# Mutating a minibinder against a tetratricopeptide repeat protein

The starting design is a 73-residue helical minibinder in which a short loop joins the first and second helices. It has no well-defined placement on its target, a tetratricopeptide repeat-containing protein from Pseudomonadota, shown here by what may be a single domain. All structures and effects on binding come from computational modeling, and none is measured.

Target sequence: MQPPDKGDVQLLIQVGFLAAGRGDVAAALRIFEALAVLRPEQAFAFVGLGSALMNAGRAGEAVQRLQAVSLPPGAEADMLDSFKALALQLAGRHSESRSLLRQLVLRAGSVARSPGARLAARLLGEASDKPPIPAGAAPWRPAPRAVPFS

Starting design: MKELRKKVSDALIELAVYLMKNLKNEDAIYAVIEFFGYLFSVVNDNDDDEDVKELKKELKKELKKQAKKILKK

A model of the two together, with the target as the first chain:
């Protein structure tokens, strides 16, 4: 029985993302679950799983699958956690997304460390309470909103 | 190989556009573009092939085009 070589793994990754992009969730999940076994310390399998689920409108499930994964500190963990924060946003869990992004940015020390850290810093800026700015001096944290009327 | 990489690029574009539609901030949308450019490199094993480099440029160009459409509404 022959282990897959680097070229075979790369082909599986490519096919997995093709399936995810077309919304073929069952095929994408099978491929990325196999890749997660073959390369358990690389984020792409879990990003692929999450992408397939989010594209199918199953963002809550994507969050659950991504939260079950722990990767060693580094660029792969940054990639996973930034993507998890995107999934949280899609699931409407914005406070959780912001908290994860803050932890990631602090942990990274420099946003130049990885593409994941760069994405996290940008997503954290979106979560900022600043209004759109033409040239304003608006406070970065506006007054708390009143409770909804009835 | 070139055709497969083109199809992978197209699939990544579709995924990126889906994610960008759920963002409201221009900087975050463009950060997703940079992230998917990086992801394309990972999927192609960071190949130094000129075709991979060109497809990456085309992917980013298309995503910037889509980003402008999203931000216009």
């Amino acid at each position: 029985m022959q282990p897959p070589d680097k070229g075979d793994v790369q082909l599986l990754i490519q096919v997995g993302f093709l399936a995810a992009g077309r919304g073929d969730v069952a095929a994408a999940l099978r491929i990325f679950e196999a890749l997660a076994v073959l390369r358990p310390e690389q984020a792409f399998a879990f990003v692929g799983l999450g992408s397939a689920l989010m594209n199918a409108g199953r963002a809550g499930e994507a969050v659950q699958r991504l939260q079950a994964v722990s990767l060693p500190p580094g660029a792969e963990a940054d990639m996973l956690d930034s993507f998890k924060a995107l999934a949280l946003q899609l699931a409407g869990r914005h406070s959780e997304s912001r908290s994860l992004l803050r932890q990631l940015v602090l942990r990274a020390g420099s946003v130049a460390r990885s593409p994941g850290a760069r994405l996290a810093a940008r997503l954290l800026g979106e979560a900022s309470d600043k209004p759109p700015i033409p040239a304003g001096a608006a406070p970065w944290r506006p007054a708390p909103r009143a409770v909804p009327f009835s | 190989m070139k055709e497969l990489r083109k199809k992978v690029s197209d699939a990544l574009i579709e995924l990126a556009v889906y994610l960008m539609k759920n963002l409201k901030n221009e900087d975050a949308i463009y950060a997703v573009i940079e992230f998917f450019g990086y992801l394309f490199s990972v999927v192609n094993d960071n190949d130094d092939d000129e075709d991979v480099k060109e497809l990456k440029k085309e992917l980013k160009k298309e995503l910037k085009k889509q980003a402008k459409k999203i931000l216009k509404k």

Every mutation is in the binder. Each variant is built on the best design so far, compared with it, and carried forward only if its predicted binding is better.

## 1. Tyr38→Ile/Val43→Ile

Following Tyr38→Ile/Val43→Ile, the target is predicted to be bound less well than by the starting design. Both mutations lie in helix 2, where one removes a phenol ring and the other enlarges a branched side chain. Neither design docks reliably, so contacts cannot explain the difference.

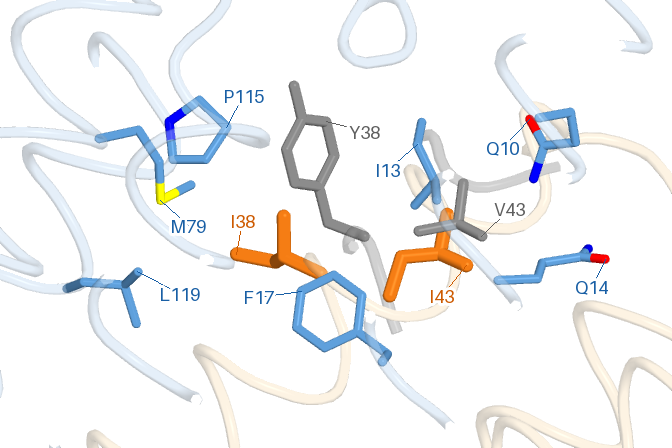
Val43→Ile and Tyr38→Ile near target Gln10, Gln14 and Met79, with old side chains in gray, new ones in orange and target residues in blue. These views use one predicted model apiece and draw its polar contacts as dashes; the description keeps to bonds found in a majority of the models.

## 2. Leu4→Arg/Lys7→Arg/Ala31→Gln/Phe35→Ala

For the Leu4→Arg/Lys7→Arg/Ala31→Gln/Phe35→Ala variant, the computed affinity declines. Helix 1 gains positive charge, while helix 2 gains an amide and loses an aromatic ring. The binder's placement remains uncertain, and the effect cannot be traced to any one mutation.

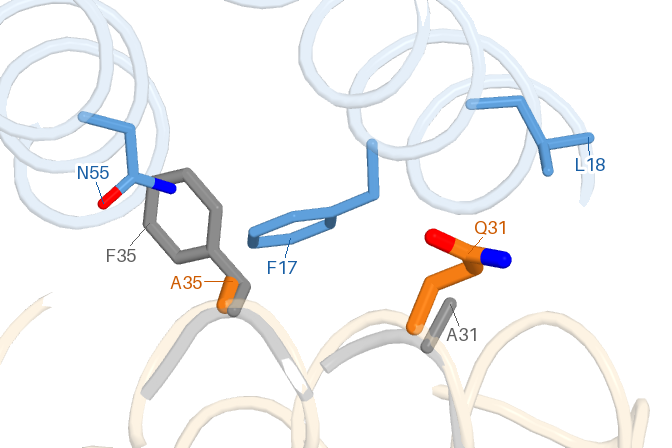
Phe35→Ala and Ala31→Gln near target Phe17, Leu18 and Asn55, with the old binder overlaid on the new pose.

## 3. Leu15→Phe/Ala31→Met

The modeled complex suggests that Leu15→Phe/Ala31→Met loosens binding relative to the starting design. Helices 1 and 2 each receive a larger hydrophobic side chain, but the added bulk yields no defined interface to interpret.

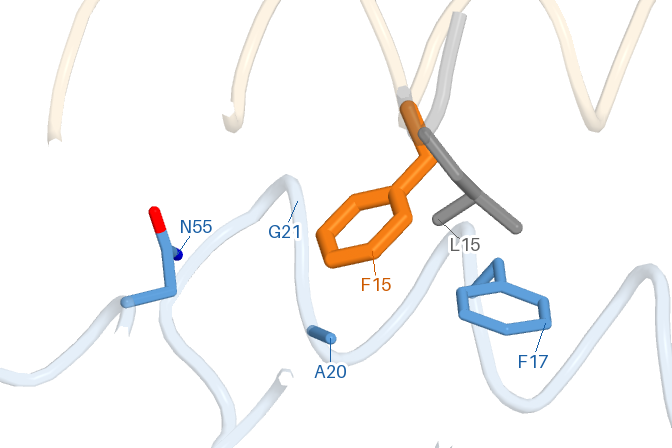
Leu15→Phe near target Phe17, Ala20, Gly21 and Asn55, with the old binder overlaid on the new pose.

## 4. Ala11→Leu/Leu23→Ile/Phe35→Tyr/Tyr38→Asn

Predicted binding by the Ala11→Leu/Leu23→Ile/Phe35→Tyr/Tyr38→Asn variant trails that of the starting design. The mutations add bulk to helix 1, shift a branch point in the loop and make helix 2 more polar. Again there are no dependable contacts to account for the result, and the starting design stays in place.

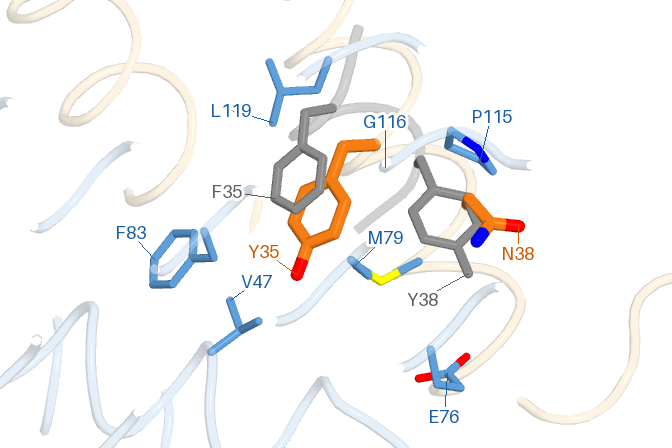
Phe35→Tyr and Tyr38→Asn near target Val47, Met79, Phe83 and Leu119.

## 5. Val43→Ala/Asp45→Ala

Scoring of Val43→Ala/Asp45→Ala places its predicted binding far above that of the starting design, and the binder now docks in a defined way. The backbone of Ala43, near the end of helix 2, hydrogen-bonds to target Gln14, and that of Ala45, in the following loop, to target Gln10.

Small side chains plausibly let the main chain approach these glutamines, consistent with the uncertain docking seen with Val or Ile at 43. Removing the charge of Asp45 may also help, and the two effects are not separated. Both mutations are carried forward.

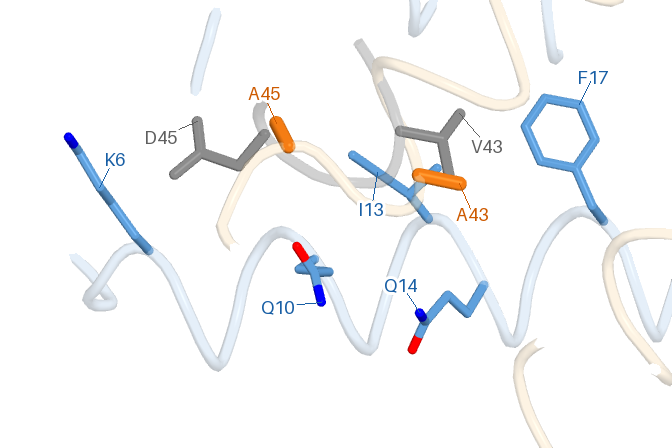
Val43→Ala and Asp45→Ala near target Gln10, Ile13, Gln14 and Phe17.

## 6. Lys7→Phe/Tyr30→Ile/Glu34→Met/Asn46→Glu

Following Lys7→Phe/Tyr30→Ile/Glu34→Met/Asn46→Glu, the target is expected to be bound far less well than by the best design so far. Beforehand, binder Lys7 and Tyr30 only graze target Leu18 and Arg122, respectively, and Glu34 rests against target Leu119. Loop residue Asn46 hydrogen-bonds to the target's Lys6 backbone and, through its own backbone, to target Gln10.

The variant has no reliable placement. Glutamate lacks the side-chain donor of asparagine, which may contribute, although any of the four mutations could be responsible.

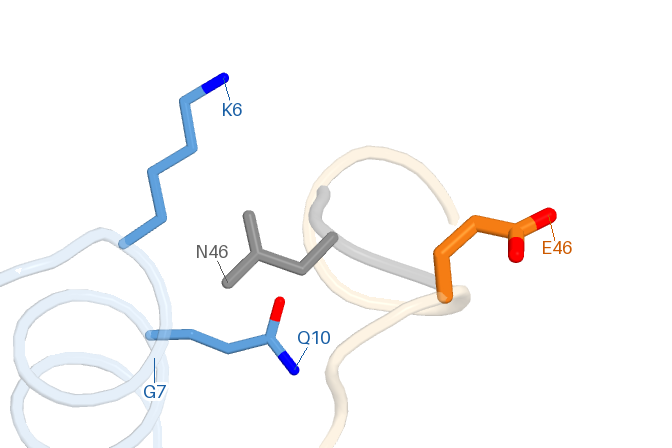
Asn46→Glu near target Lys6, Gly7 and Gln10, with the variant overlaid on the earlier pose.

## 7. Tyr18→Arg/Val32→Tyr

For the Tyr18→Arg/Val32→Tyr variant, the predicted affinity declines sharply. Arg18 in helix 1 keeps the tyrosine's contact with target Asn55 and adds hydrogen bonds to that residue and to the target backbone at Ala20 and Gly21. Tyr32 in helix 2 meets target Leu86, as valine does.

Elsewhere, binder Leu15 leaves target Gly21, Ala31 leaves target Arg122, and the backbone bond to target Gln10 passes from Ala45 to Ala43. Poorer packing may outweigh the new hydrogen bonds, though the contacts do not fully explain so large a drop.

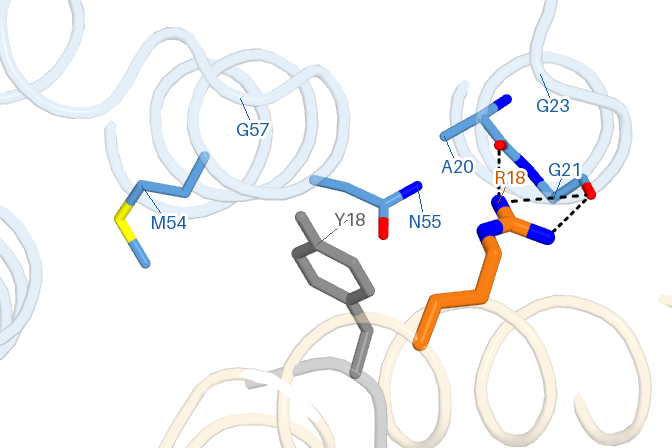
Tyr18→Arg near target Ala20, Gly21, Met54 and Asn55.

## 8. Val8→Thr/Ala43→Tyr

The modeled complex suggests that Val8→Thr/Ala43→Tyr greatly loosens binding. Before mutation, Val8 in helix 1 lies against target Gln14 and Leu18, and the Ala43 backbone bonds to the same glutamine. Afterward the docking is uncertain. Threonine puts a hydroxyl into a partly nonpolar contact, and tyrosine probably crowds a position where only alanine has accompanied a defined pose.

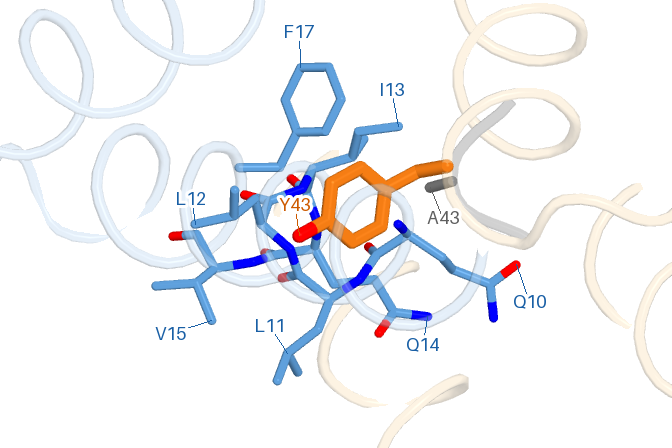
Ala43→Tyr near target Gln10, Ile13, Gln14 and Phe17, with the variant overlaid on the earlier pose.

## 9. Phe36→Tyr/Asn44→Met

Predicted binding by the Phe36→Tyr/Asn44→Met variant surpasses that of the best design so far. Phe36 in helix 2 only brushes target Ser51, whereas Tyr36 hydrogen-bonds to it. Met44, like the asparagine it replaces, makes marginal contact with target Gln10 and Gln14.

The new hydroxyl, which gives the serine a partner while preserving the ring, is the likelier source of the gain, though it is not tested alone. Meanwhile binder Leu4 leaves target Gln14, and Asn46 loses its bond to the target's Lys6 backbone and its packing against target Gln10. Both mutations are retained.

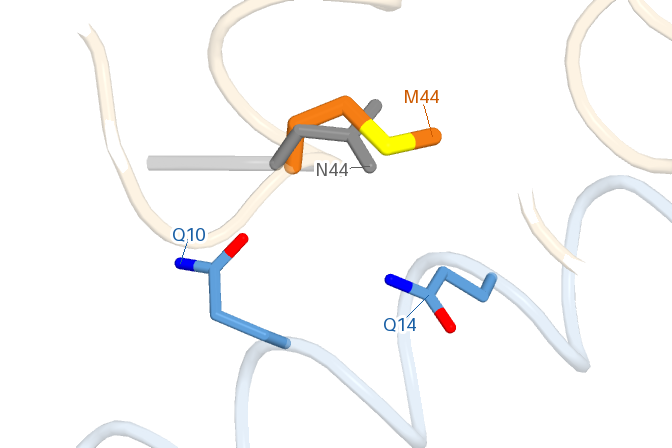
Asn44→Met near target Gln10 and Gln14.

## 10. Val8→Ile/Glu34→Gly

Scoring of Val8→Ile/Glu34→Gly puts its expected binding far below that of the best design so far. Binder Val8 starts against target Gln14 and Leu18, and Glu34 against target Leu119, but the variant no longer settles on a site. Isoleucine may overfill a snug contact, while glycine removes a side chain and may destabilize helix 2. Neither replacement of Val8 is made alone, so a preference for valine is tentative.

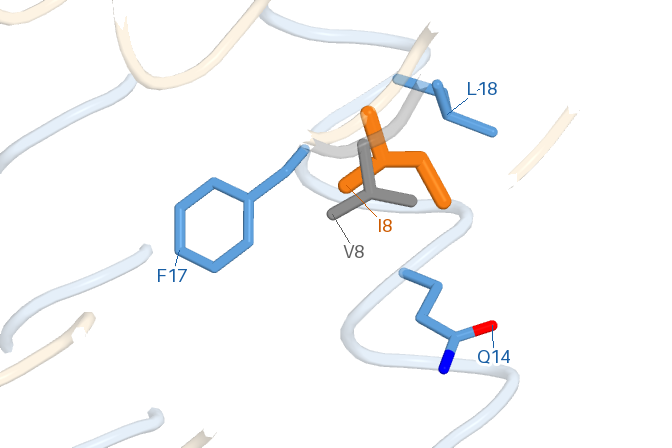
Val8→Ile near target Gln14, Phe17 and Leu18, with the variant overlaid on the earlier pose.

## 11. Leu19→Trp/Phe35→His

Following Leu19→Trp/Phe35→His, the target is predicted to be bound less well than by the best design so far. Trp19 in helix 1 extends the leucine's contact with target Met54 to Phe83, Leu86, Ala87 and Leu90. Phe35 occupies a largely hydrophobic target patch of Met79, Ser82, Phe83, Leu86, Leu119 and Leu123. His35 gives up those leucines and hydrogen-bonds to Ser82 and the backbone of Met79 and Phe83.

Binder Tyr18 also gains packing and a hydrogen bond with target Met54, Tyr30 reaches target Leu119, and Ala31 leaves target Arg122. The smaller, more polar ring may suit the patch poorly, or tryptophan may crowd it.

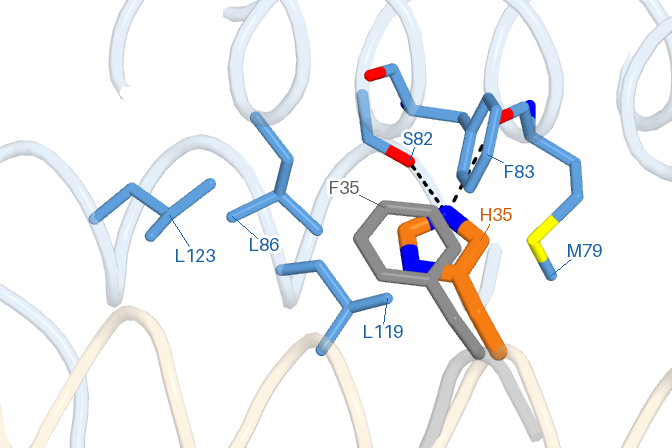
Phe35→His near target Met79, Ser82, Phe83, Leu86, Leu119 and Leu123.

## 12. Leu12→Lys/Phe35→Met

For the Leu12→Lys/Phe35→Met variant, the computed affinity falls steeply. The parent's Leu12, in helix 1, covers target Phe17, and its Phe35 fills the patch around target Phe83. The variant cannot be placed with confidence. Lysine brings a charge to a nonpolar contact and methionine lacks the ring's broad, rigid face, so either could be at fault.

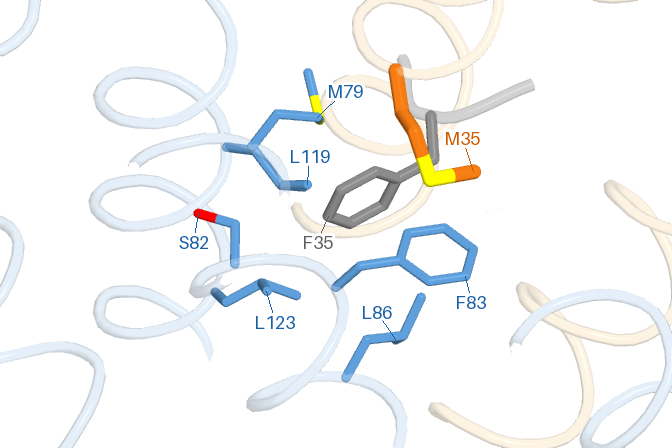
Phe35→Met near target Met79, Phe83, Leu86 and Leu119.

## 13. Ala31→Gly/Phe35→Tyr/Tyr38→Phe/Val42→Ile

The modeled complex suggests that Ala31→Gly/Phe35→Tyr/Tyr38→Phe/Val42→Ile, all in helix 2, tightens binding relative to the best design so far. Tyr35 retains target Met79, Phe83 and Leu119, trades Ser82, Leu86 and Leu123 for Val47, and hydrogen-bonds to the Met79 backbone. Phe38 gives up its packing and hydrogen bond with target Phe44, keeps Met79 and reaches Pro115. Ile42 adds target Met79 to the valine's contact with Phe44. Gly31 only skims target Leu119 and Arg122, where alanine sits against Arg122 and Leu123.

Elsewhere, binder Tyr18 gains packing and a hydrogen bond with target Met54, and Asn22 takes over target Leu90 from Leu23. Binder Val32 and Glu34 release target Leu86 and Leu119, respectively.

A closer fit around target Met79 may explain the gain, but no mutation is isolated. Tyr35 also appears in variant 4, which fares worse, so its value may depend on context. All four mutations are carried forward.

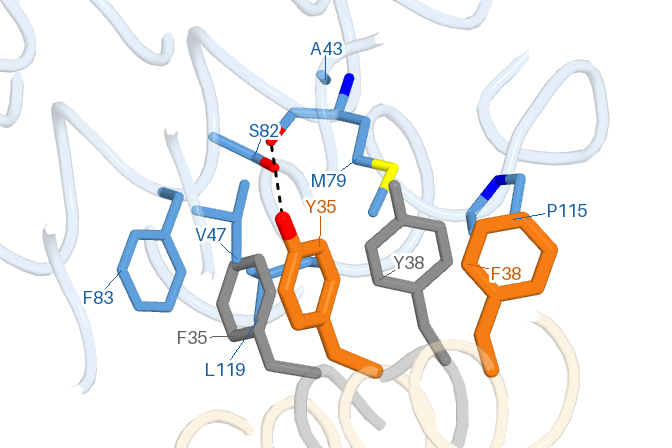
Phe35→Tyr and Tyr38→Phe near target Val47, Met79, Phe83, Pro115 and Leu119.

## 14. Tyr18→Phe/Asn22→Lys

Predicted binding by the Tyr18→Phe/Asn22→Lys variant falls far short of that of the best design so far. In helix 1, Tyr18 lies against target Met54 and Asn55 and bonds to the Met54 backbone, while Asn22 touches target Leu90. Neither replacement holds a stable contact. The binder shifts, and its loop residues Leu23 and Asn25 lose their contacts in the target's Gly125–Glu126 segment. Both the missing hydroxyl and a new charge beside a leucine are plausible causes.

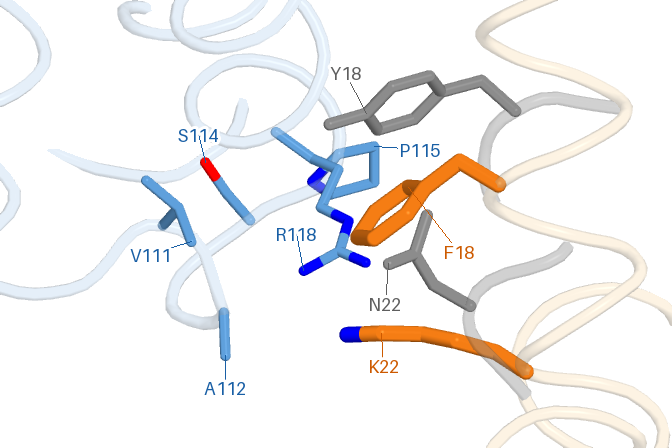
Tyr18→Phe and Asn22→Lys near target Val111, Pro115 and Arg118, with the old binder overlaid on the new pose.

## 15. Lys7→Glu/Ala28→Asn

Scoring of Lys7→Glu/Ala28→Asn places its predicted binding far below that of the best design so far. Binder Lys7 makes only glancing contact with target Leu18, whereas Ala28, early in helix 2, nestles against target Leu123 and Glu126. The variant's docking is uncertain. A larger, polar asparagine probably fits this close approach poorly, though the charge reversal may also matter.

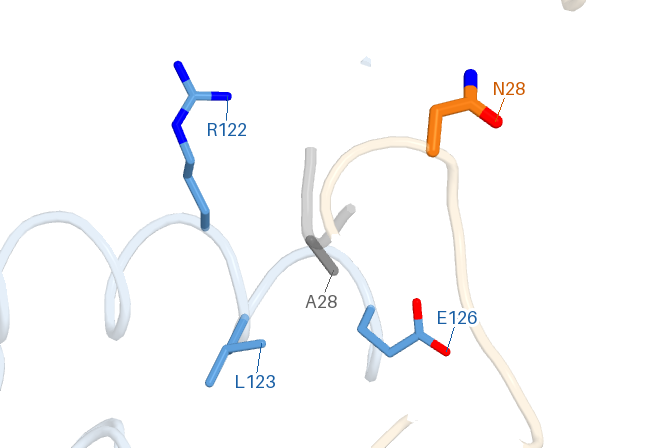
Ala28→Asn near target Arg122, Leu123 and Glu126, with the variant overlaid on the earlier pose.

## 16. Ala11→Gln/Leu23→Arg

Following Ala11→Gln/Leu23→Arg, the target is expected to be bound far less well than by the best design so far. Ala11 in helix 1 abuts target Leu18, and Leu23 in the loop touches target Leu86 and Glu126. Neither new side chain finds a lasting partner. The binder moves, separating Leu15, Tyr18 and Leu19 from target Ala20, Asn55 and Met54, respectively. Both sites probably disfavor long polar side chains, despite the nearby target glutamate that arginine might have paired with.

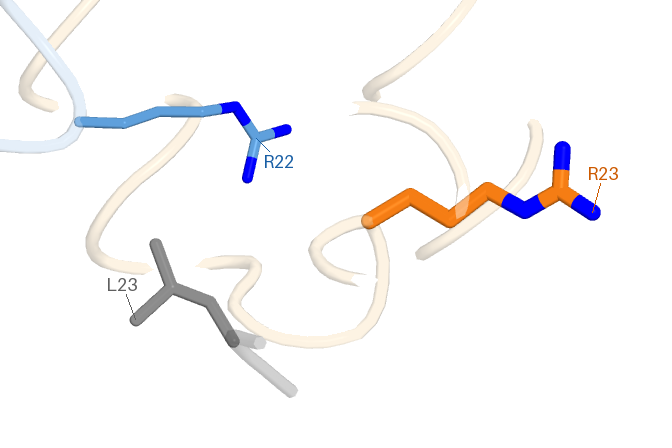
Leu23→Arg near target Arg22, with the old binder overlaid on the new pose.

## The final design

Variant 13 is the best overall, combining its own mutations with those of variants 5 and 9. Its interface is modeled with confidence, and its predicted binding is far better than that of the starting design.

Final design: MKELRKKVSDALIELAVYLMKNLKNEDAIYGVIEYYGFLFSIAMANDDDEDVKELKKELKKELKKQAKKILKK

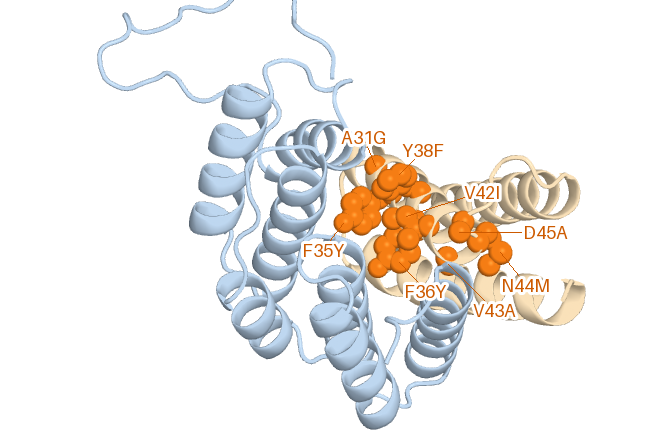
The final complex, with the target in pale blue, the binder in pale orange and side chains that differ from the start as orange spheres.

## What the predictions favor

These preferences are inferred from mutations made in groups. On binder helix 2, the predictions favor aromatic and hydrophobic residues (Tyr35, Phe38, Leu39 and Ile42) over the target surface formed by Phe44, Val47, Met79, Phe83, Pro115 and Leu119. Hydroxyls on Tyr35 and Tyr36 meet the target's Met79 backbone and Ser51. Small residues suit positions 43 and 45, beside target Gln14 and Gln10.

On helix 1, they favor nonpolar Val8, Ala11, Leu12, Leu15 and Leu19 against the target's Gln14–Gly21 stretch, Met54 and Asn55, with Tyr18 bonding to the Met54 backbone. Around the loop, binder Leu23 covers target Leu86, Lys24 and Asn25 make backbone hydrogen bonds to target Glu126, Asp27 forms a salt bridge with target Arg122, and a small Ala28 sits against target Leu123.

The predictions disfavor bulk at binder positions 11, 28 and 43, charge at 12, 18, 22 and 23, and replacing the six-membered ring at 35. Extra hydrogen bonds do not ensure better predicted binding, and appear most useful when the surrounding hydrophobic packing is preserved.